Designing a nanobody against an Actinomycetes Fic family protein

The target is a Fic family protein from Actinomycetes, or possibly one domain of it. Its site is a largely helical surface where hydrophobic side chains lie among threonines and acidic residues.

Target sequence: MITRSAGFVFDQLRQDRYLQHLDRDRFIKRLAYHYDQVNYLHPFREGNGRTQRFFFDSLATAAGWWLDWTQITGAVNDAASRTATEDHDLTALQEMLAVILTPAPHHRQPRP

Starting nanobody sequence: EVQLVESGGGLVQPGGSLRLSCAASGFTFSLGSMGWFRQAPGQEREFVALILKSGKVADYSDSARGRFTISRDNAKNTVYLQMNSLKPEDTGVYFCAAALPGASLRIEGFSYWGQGTQVTVSS

Predicted complex (target, then binder):
Amino acid sequence: MITRSAGFVFDQLRQDRYLQHLDRDRFIKRLAYHYDQVNYLHPFREGNGRTQRFFFDSLATAAGWWLDWTQITGAVNDAASRTATEDHDLTALQEMLAVILTPAPHHRQPRP
Amino acid sequence: EVQLVESGGGLVQPGGSLRLSCAASGFTFSLGSMGWFRQAPGQEREFVALILKSGKVADYSDSARGRFTISRDNAKNTVYLQMNSLKPEDTGVYFCAAALPGASLRIEGFSYWGQGTQVTVSS
């Protein structure tokens, strides 16, 4: 279920190096940016968010992170997304993503 | 050390209202989400409401949705629970809880707990 907007999303992610090699804080900030772009562009035609979740799960996994969507409700997701779109403020999305982003066993904070 | 102190509990008739407050002190700049949980005698502590650090996003249990409103005032390090249309089933000890930023929103993610305030809804 790929639309023309999906090509744009993939191009932006490629330019952002698919969020590889980022610490937790930077990964959350860049993920929030792309999450907001996908919410705005609606590149997946299903409309129910299932393909969108698989997309971000795959992206996070490849970068060494897990997203546990069971930690939030649709109400939290909708409110955080609305704040990003209407207020041009990613803070609530970043907070939401920080909750669902589970550290992978081998992708913890960088060690000296 | 972070400390959470609840207030505002009491006895109220069915259909009544109460407003709970929870004042946080200590290293409060390190707190993330805050919430309210409740426990009836002989039962496990259950989720009531939570609010994210920014105060812009909240979530509720099914029993609380539509009747309760959580809010927070970060300048005062205080979280509130406005409880309307109270029912006998809402009776219990209400605990304020706080999580570190990015911690799970499930009960296990809340590292700091108050001692609770009693809410009793009875005719």

All structures and binding outcomes here are computer predictions, not measurements. Every edit is in the nanobody, and each mutant is compared with the incumbent, the best design so far.

Problem. Leu105, in the CDR3 loop, rests against target Val99. Does Leu105Val send predicted binding up or down, or leave it flat?

Solution. Down. No reliable pose emerges, so the new contacts are unknown. Valine may be too short to reach Val99.

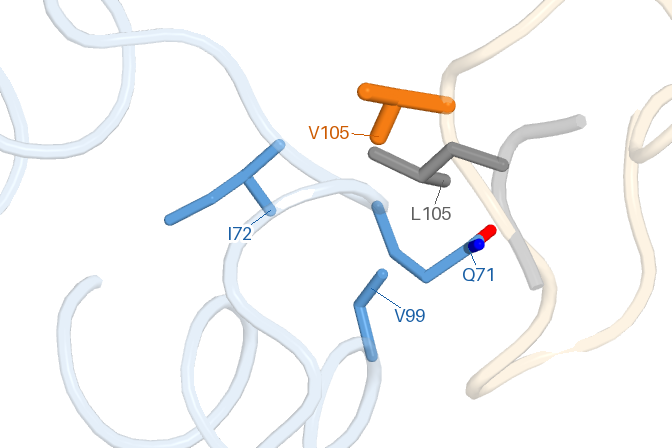
Leu105Val is shown near target Gln71, Ile72 and Val99, with the old side chain gray, the new one orange and target residues blue. Only one of the repeated predictions is pictured each time, with dashes for its possible hydrogen bonds; the text counts only contacts that most of the models share.

Problem. Val57 in CDR2 sits against target Val76, Ala79 and Ala80. After Val57Thr, does predicted binding go down?

Solution. Yes, it goes down, and the pose is uncertain. Threonine has nearly valine's shape, so its hydroxyl probably suits this nonpolar patch poorly.

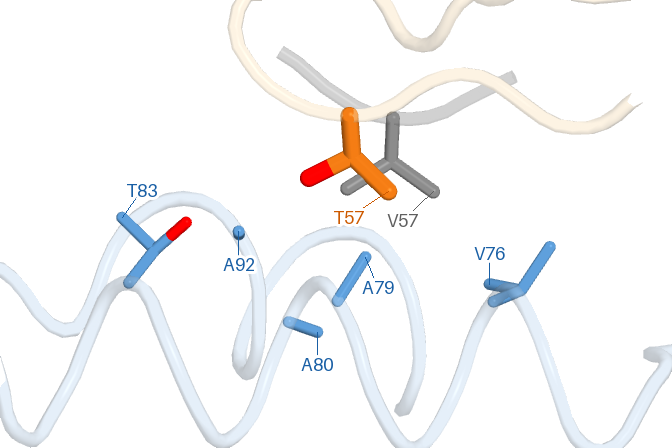
Val57Thr is shown with target Val76, Ala79 and Ala80.

Problem. Leu52 in CDR2 leans on target Glu95. Can Leu52Pro be regarded as beneficial for modelled binding?

Solution. No, it is predicted to be detrimental. The nanobody cannot be placed reliably, perhaps because proline distorts the backbone and offers less contact surface.

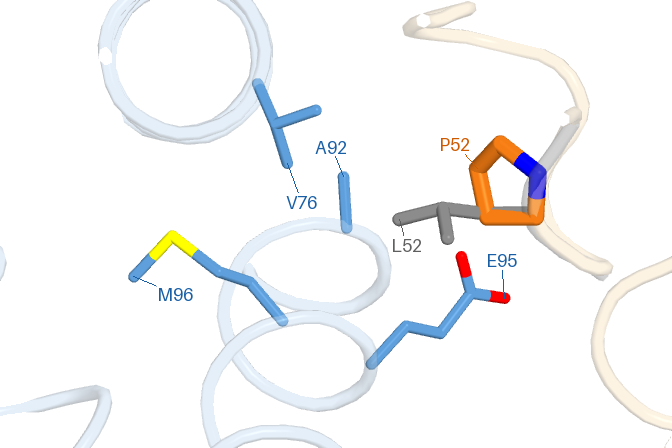
Leu52Pro is overlaid on the earlier pose beside target Val76, Glu95 and Met96.

Problem. In CDR2, Ala58 grazes target Val76, while Asp59 hydrogen-bonds to target Thr73 and lies against both residues. In CDR3, Gly102 skims target Arg24, Ala98 and Val99, and Leu105 contacts that same valine. Do Ala58Gly, Asp59Leu, Gly102Phe and Leu105Asn together raise predicted affinity?

Solution. No, they reduce predicted affinity. There is no dependable pose, and this mutant cannot show which edit is responsible.

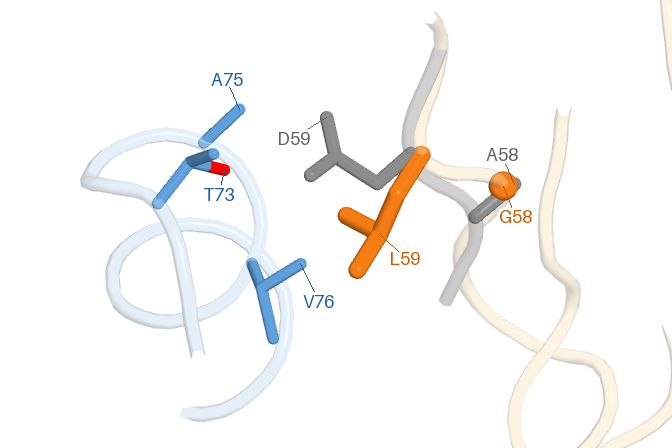
Asp59Leu and Ala58Gly are overlaid on the earlier pose beside target Thr73, Ala75 and Val76.

Problem. Leu52Arg puts a positive charge where leucine meets target Glu95. Is predicted binding up, down or flat?

Solution. Down, with no trustworthy pose. Despite the nearby acid, this position probably prefers a hydrophobic side chain.

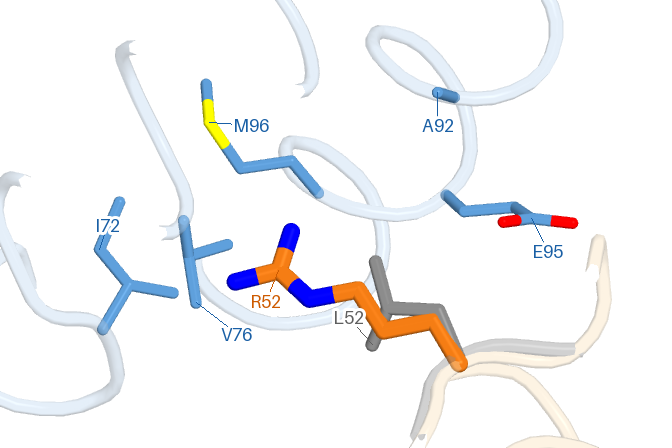
Leu52Arg is overlaid on the earlier pose among target Val76, Ala92, Glu95 and Met96.

Problem. Val57Glu replaces the valine touching target Val76, Ala79 and Ala80 with an acid. Does computed binding fall?

Solution. Yes, it falls. The new contacts are unresolved, but burying a carboxylate against nonpolar side chains is likely to be costly.

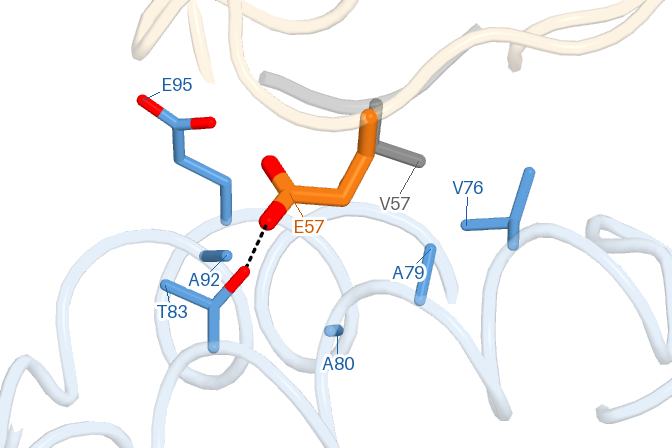
Val57Glu is shown with target Val76, Ala79, Ala80 and Thr83.

Problem. Ala103 in CDR3 only brushes target Val99. Is Ala103Phe beneficial for predicted engagement of the target?

Solution. No, it is about neutral in the prediction and is not kept. Phenylalanine also just brushes Val99, so its extra bulk apparently goes unused.

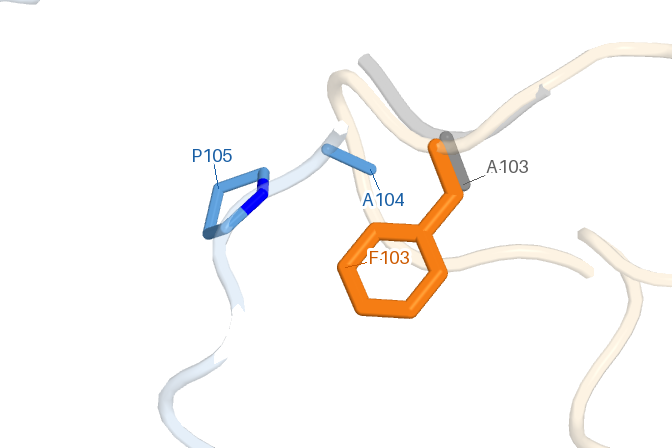
Ala103Phe is shown near target Ala104 and Pro105, with the old binder laid onto the new pose.

Problem. Ser54 in CDR2 hydrogen-bonds to target Glu95, partly through backbone. In CDR3, Ser104 hydrogen-bonds to target Gln71, Gly102 skims target Arg24, Ala98 and Val99, and Arg106 grazes target Thr70 and Gln71. Do Ser54Tyr, Gly102Ile, Ser104Ala and Arg106Thr bring a predicted gain of affinity?

Solution. No, predicted affinity drops, and no clear pose remains. Losing the serines' hydrogen bonds may contribute, although the edits cannot be separated.

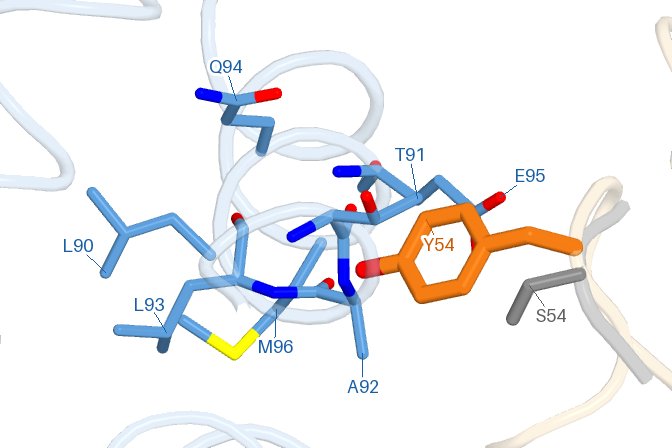
Ser54Tyr is overlaid on the earlier pose near target Thr91, Ala92 and Glu95.

Problem. Ser54 bonds to target Glu95, Ala103 brushes target Val99, Leu105 rests on that valine, and Arg106 grazes target Thr70 and Gln71. With Ser54Lys, Ala103Val, Leu105Gln and Arg106His, is modelled binding up, down or flat?

Solution. Down. The interface is too uncertain to read. Making position 105 polar is one possible cause among several.

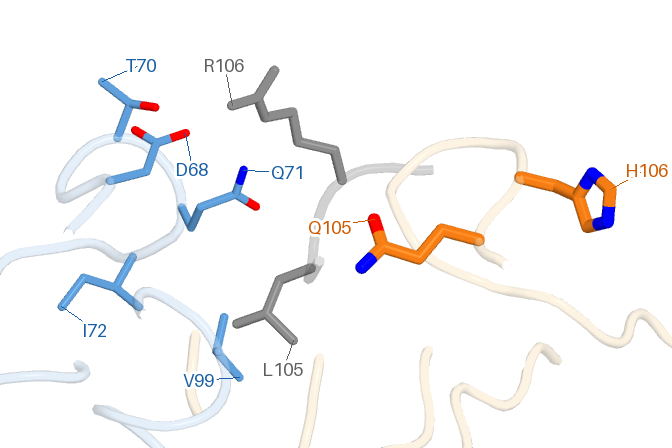
Leu105Gln and Arg106His are overlaid on the earlier pose beside target Thr70, Gln71 and Val99.

Problem. Val57Lys brings a positive charge to valine's place against target Val76, Ala79 and Ala80. Does predicted binding go down?

Solution. Yes, it goes down, without a settled pose. Since a hydroxyl and both charges fare worse, this patch seems to need a nonpolar partner.

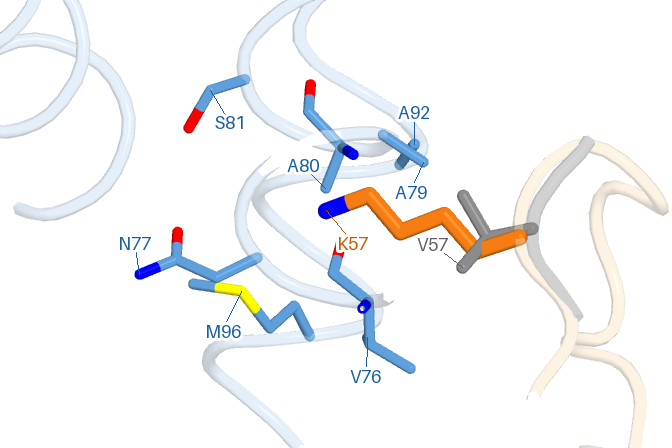
Val57Lys is overlaid on the earlier pose near target Val76, Ala79 and Ala80.

Problem. Asp59 hydrogen-bonds to target Thr73 and touches both it and target Val76. Can Asp59Leu alone be considered beneficial for computed binding?

Solution. No, it is predicted to be detrimental, and the placement is unreliable. Leucine is similarly branched but cannot accept the hydrogen bond, which likely matters.

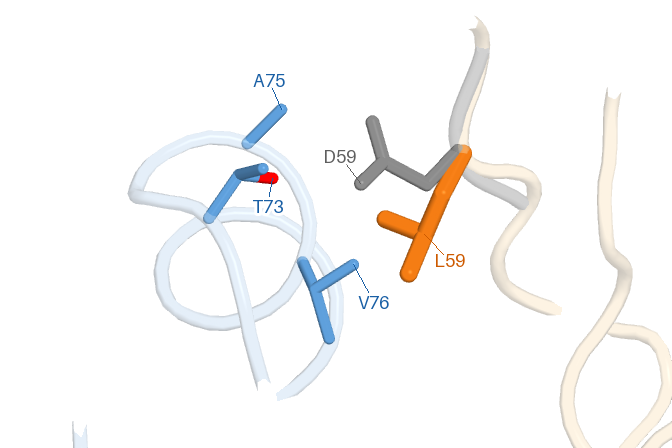
Asp59Leu is overlaid on the earlier pose beside target Thr73, Ala75 and Val76.

Problem. Lys56 in CDR2 lies along target Thr83 and forms salt bridges with target Asp87 and Asp89. Is Lys56Gln a predicted gain-of-affinity edit?

Solution. No, it reduces predicted affinity. No convincing pose appears, and neutral glutamine presumably gives up the attraction to these acids.

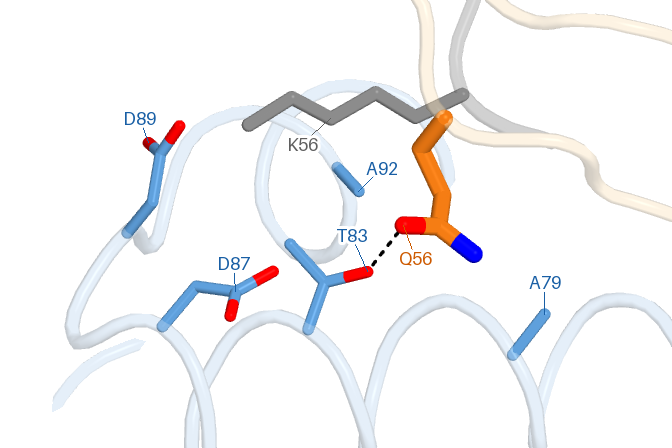
Lys56Gln is shown with target Thr83, Asp87 and Asp89.

Problem. Ser54His replaces the serine that hydrogen-bonds to target Glu95. Is expected binding up, down or flat?

Solution. Down. The contacts cannot be assigned. Histidine can form hydrogen bonds too, but its ring may be too large here.

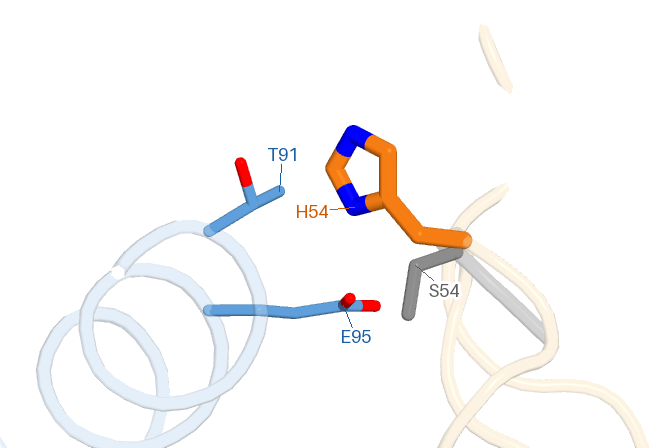
Ser54His is shown with target Thr91 and Glu95.

Problem. The incumbent is still the starting design, whose Leu100 in CDR3 has no consistent target contact. After Leu100Asp, does predicted binding go down?

Solution. No, it goes up instead, and this mutant becomes the incumbent. Asp100 has no consistent contact either, and nanobody Lys56 loses its salt bridge to target Asp87. The contacts do not explain the gain.

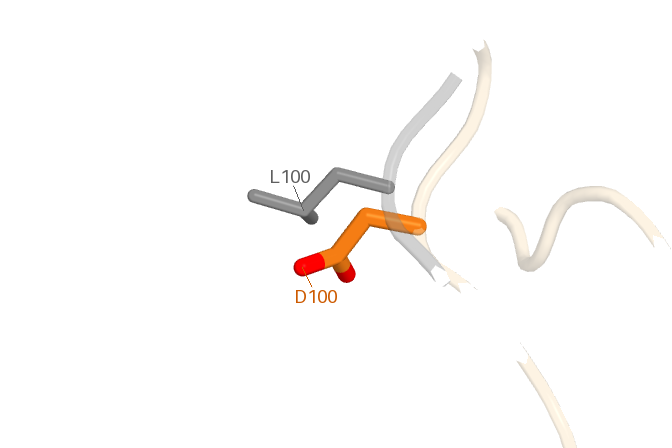
Leu100Asp is shown with no target residue close enough to draw.

Problem. In this incumbent, Arg106 rests against target Gln71. Can Arg106Lys be regarded as beneficial for modelled binding?

Solution. Yes, it is predicted to be beneficial and is carried forward. Lys106 keeps the charge but only grazes target Thr70 and Gln71, so the contacts offer no clear reason.

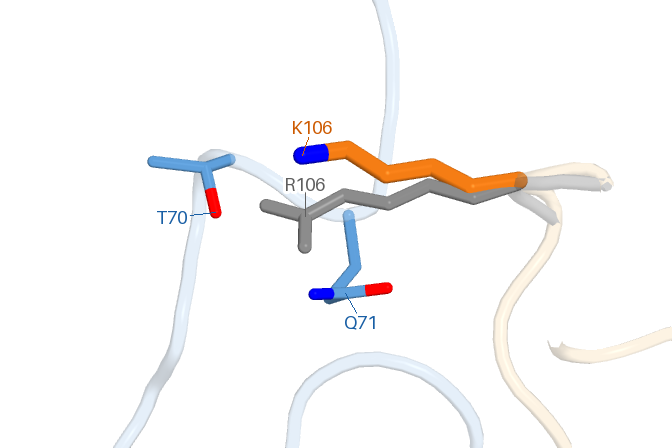
Arg106Lys is shown with target Thr70 and Gln71.

Problem. Leu52Phe puts an aromatic ring where leucine leans on target Glu95. Is it a predicted gain-of-affinity edit?

Solution. Yes, predicted affinity improves, and the edit is kept. Phe52 contacts target Val76, Ala92 and Met96 as well as Glu95. Nanobody Lys53 gains a backbone hydrogen bond to target Glu95, and nanobody Lys56 regains its contact with target Thr83 and its salt bridge to target Asp87. The broad hydrophobic ring probably fills the space better and steadies CDR2.

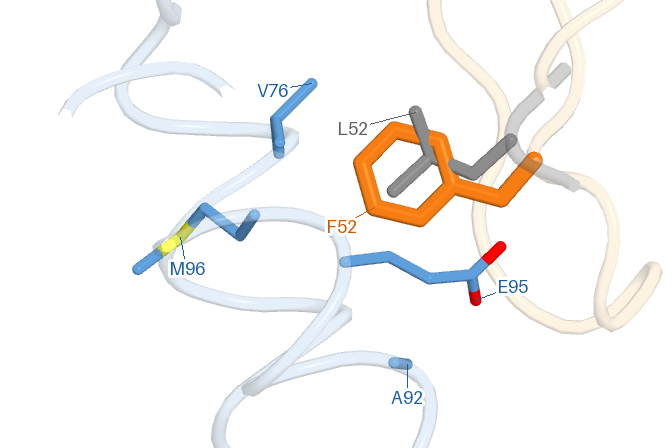
Leu52Phe is shown among target Val76, Ala92, Glu95 and Met96.

Problem. Asp59 still hydrogen-bonds to target Thr73 and lies against it and target Val76. With Asp59Val, is predicted binding up, down or flat?

Solution. Down by a large margin, so the incumbent stays. Val59 touches target Ala75 and Val76, but the hydrogen bond is gone. Elsewhere in the nanobody, Val57 adds contacts with target Thr83 and Ala92, yet Phe52 loses target Met96, Lys56 loses target Thr83 and Asp87, and Arg65 approaches the like-charged target Arg82. Taken with Asp59Leu, this suggests that the bond to Thr73 helps align the whole interface.

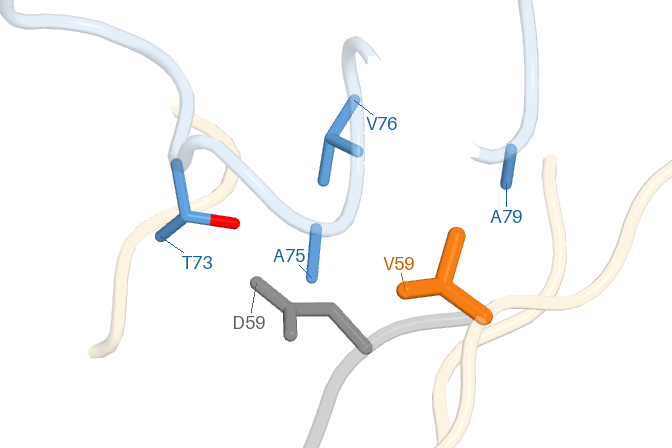
Asp59Val is shown with target Thr73, Ala75, Val76 and Ala79.

Problem. Ser33 in CDR1 and Pro101 in CDR3 make no lasting target contact, Ser54 hydrogen-bonds to target Glu95, and Ala103 brushes target Val99. After Ser33His, Ser54Thr, Pro101Phe and Ala103Ser, does computed binding fall?

Solution. No, it rises instead, and all four edits are kept. His33 makes a backbone hydrogen bond with target Glu95, and Phe101 settles against target Glu95 and Ala98. Thr54 trades serine's hydrogen bonds for contact with target Thr91 and Ala92, while Ser103 merely brushes target Val99. The wider contact may explain the gain, but no single edit can be credited.

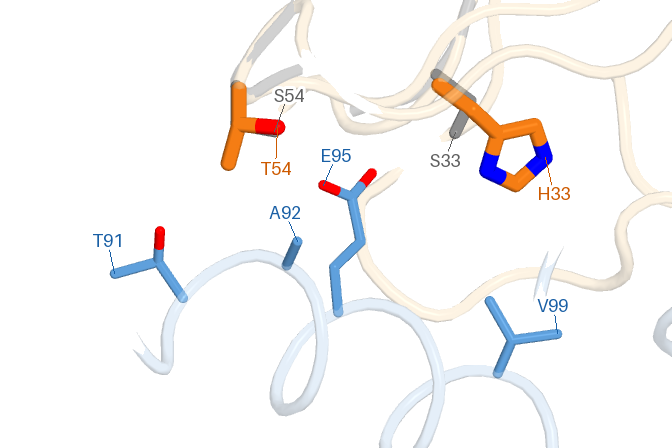
Ser54Thr and Ser33His are shown with target Thr91, Ala92, Glu95 and Val99.

This last mutant is the best design overall, with a confidently modelled interface and far better predicted binding than the start. It carries Ser33His, Leu52Phe, Ser54Thr, Leu100Asp, Pro101Phe, Ala103Ser and Arg106Lys.

Final nanobody sequence: EVQLVESGGGLVQPGGSLRLSCAASGFTFSLGHMGWFRQAPGQEREFVALIFKTGKVADYSDSARGRFTISRDNAKNTVYLQMNSLKPEDTGVYFCAAADFGSSLKIEGFSYWGQGTQVTVSS

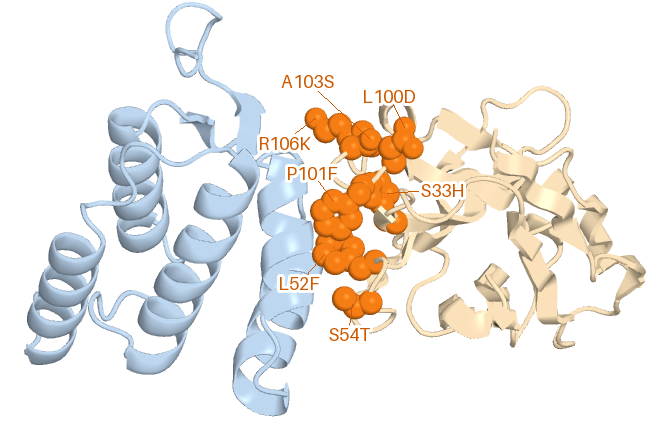
The final complex is shown with the target pale blue, the binder pale orange and the side chains that differ from the start as orange spheres.

The predictions favor an interface carried mainly by CDR2. Its center is hydrophobic, with aromatic Phe52 against target Val76, Glu95 and Met96, and compact Val57 against target Val76, Ala79 and Ala80. Polar partners flank it: Asp59 hydrogen-bonds to target Thr73, positive Lys56 pairs with target Asp87, and Lys53 makes a backbone hydrogen bond with target Glu95.

In CDR3, the favored design keeps Leu105 against target Val99 and Ser104 bonded to target Gln71. His33, Thr54 and Phe101 gather around the target helix bearing Glu95, though they are supported only as a group with Ser103. Asp100 and Lys106 help for reasons the contacts leave open.

The predictions argue against polar or charged side chains at nanobody position 57, proline or arginine at 52, hydrophobic replacements at 59, glutamine at 56, histidine at 54 and the shorter valine at 105.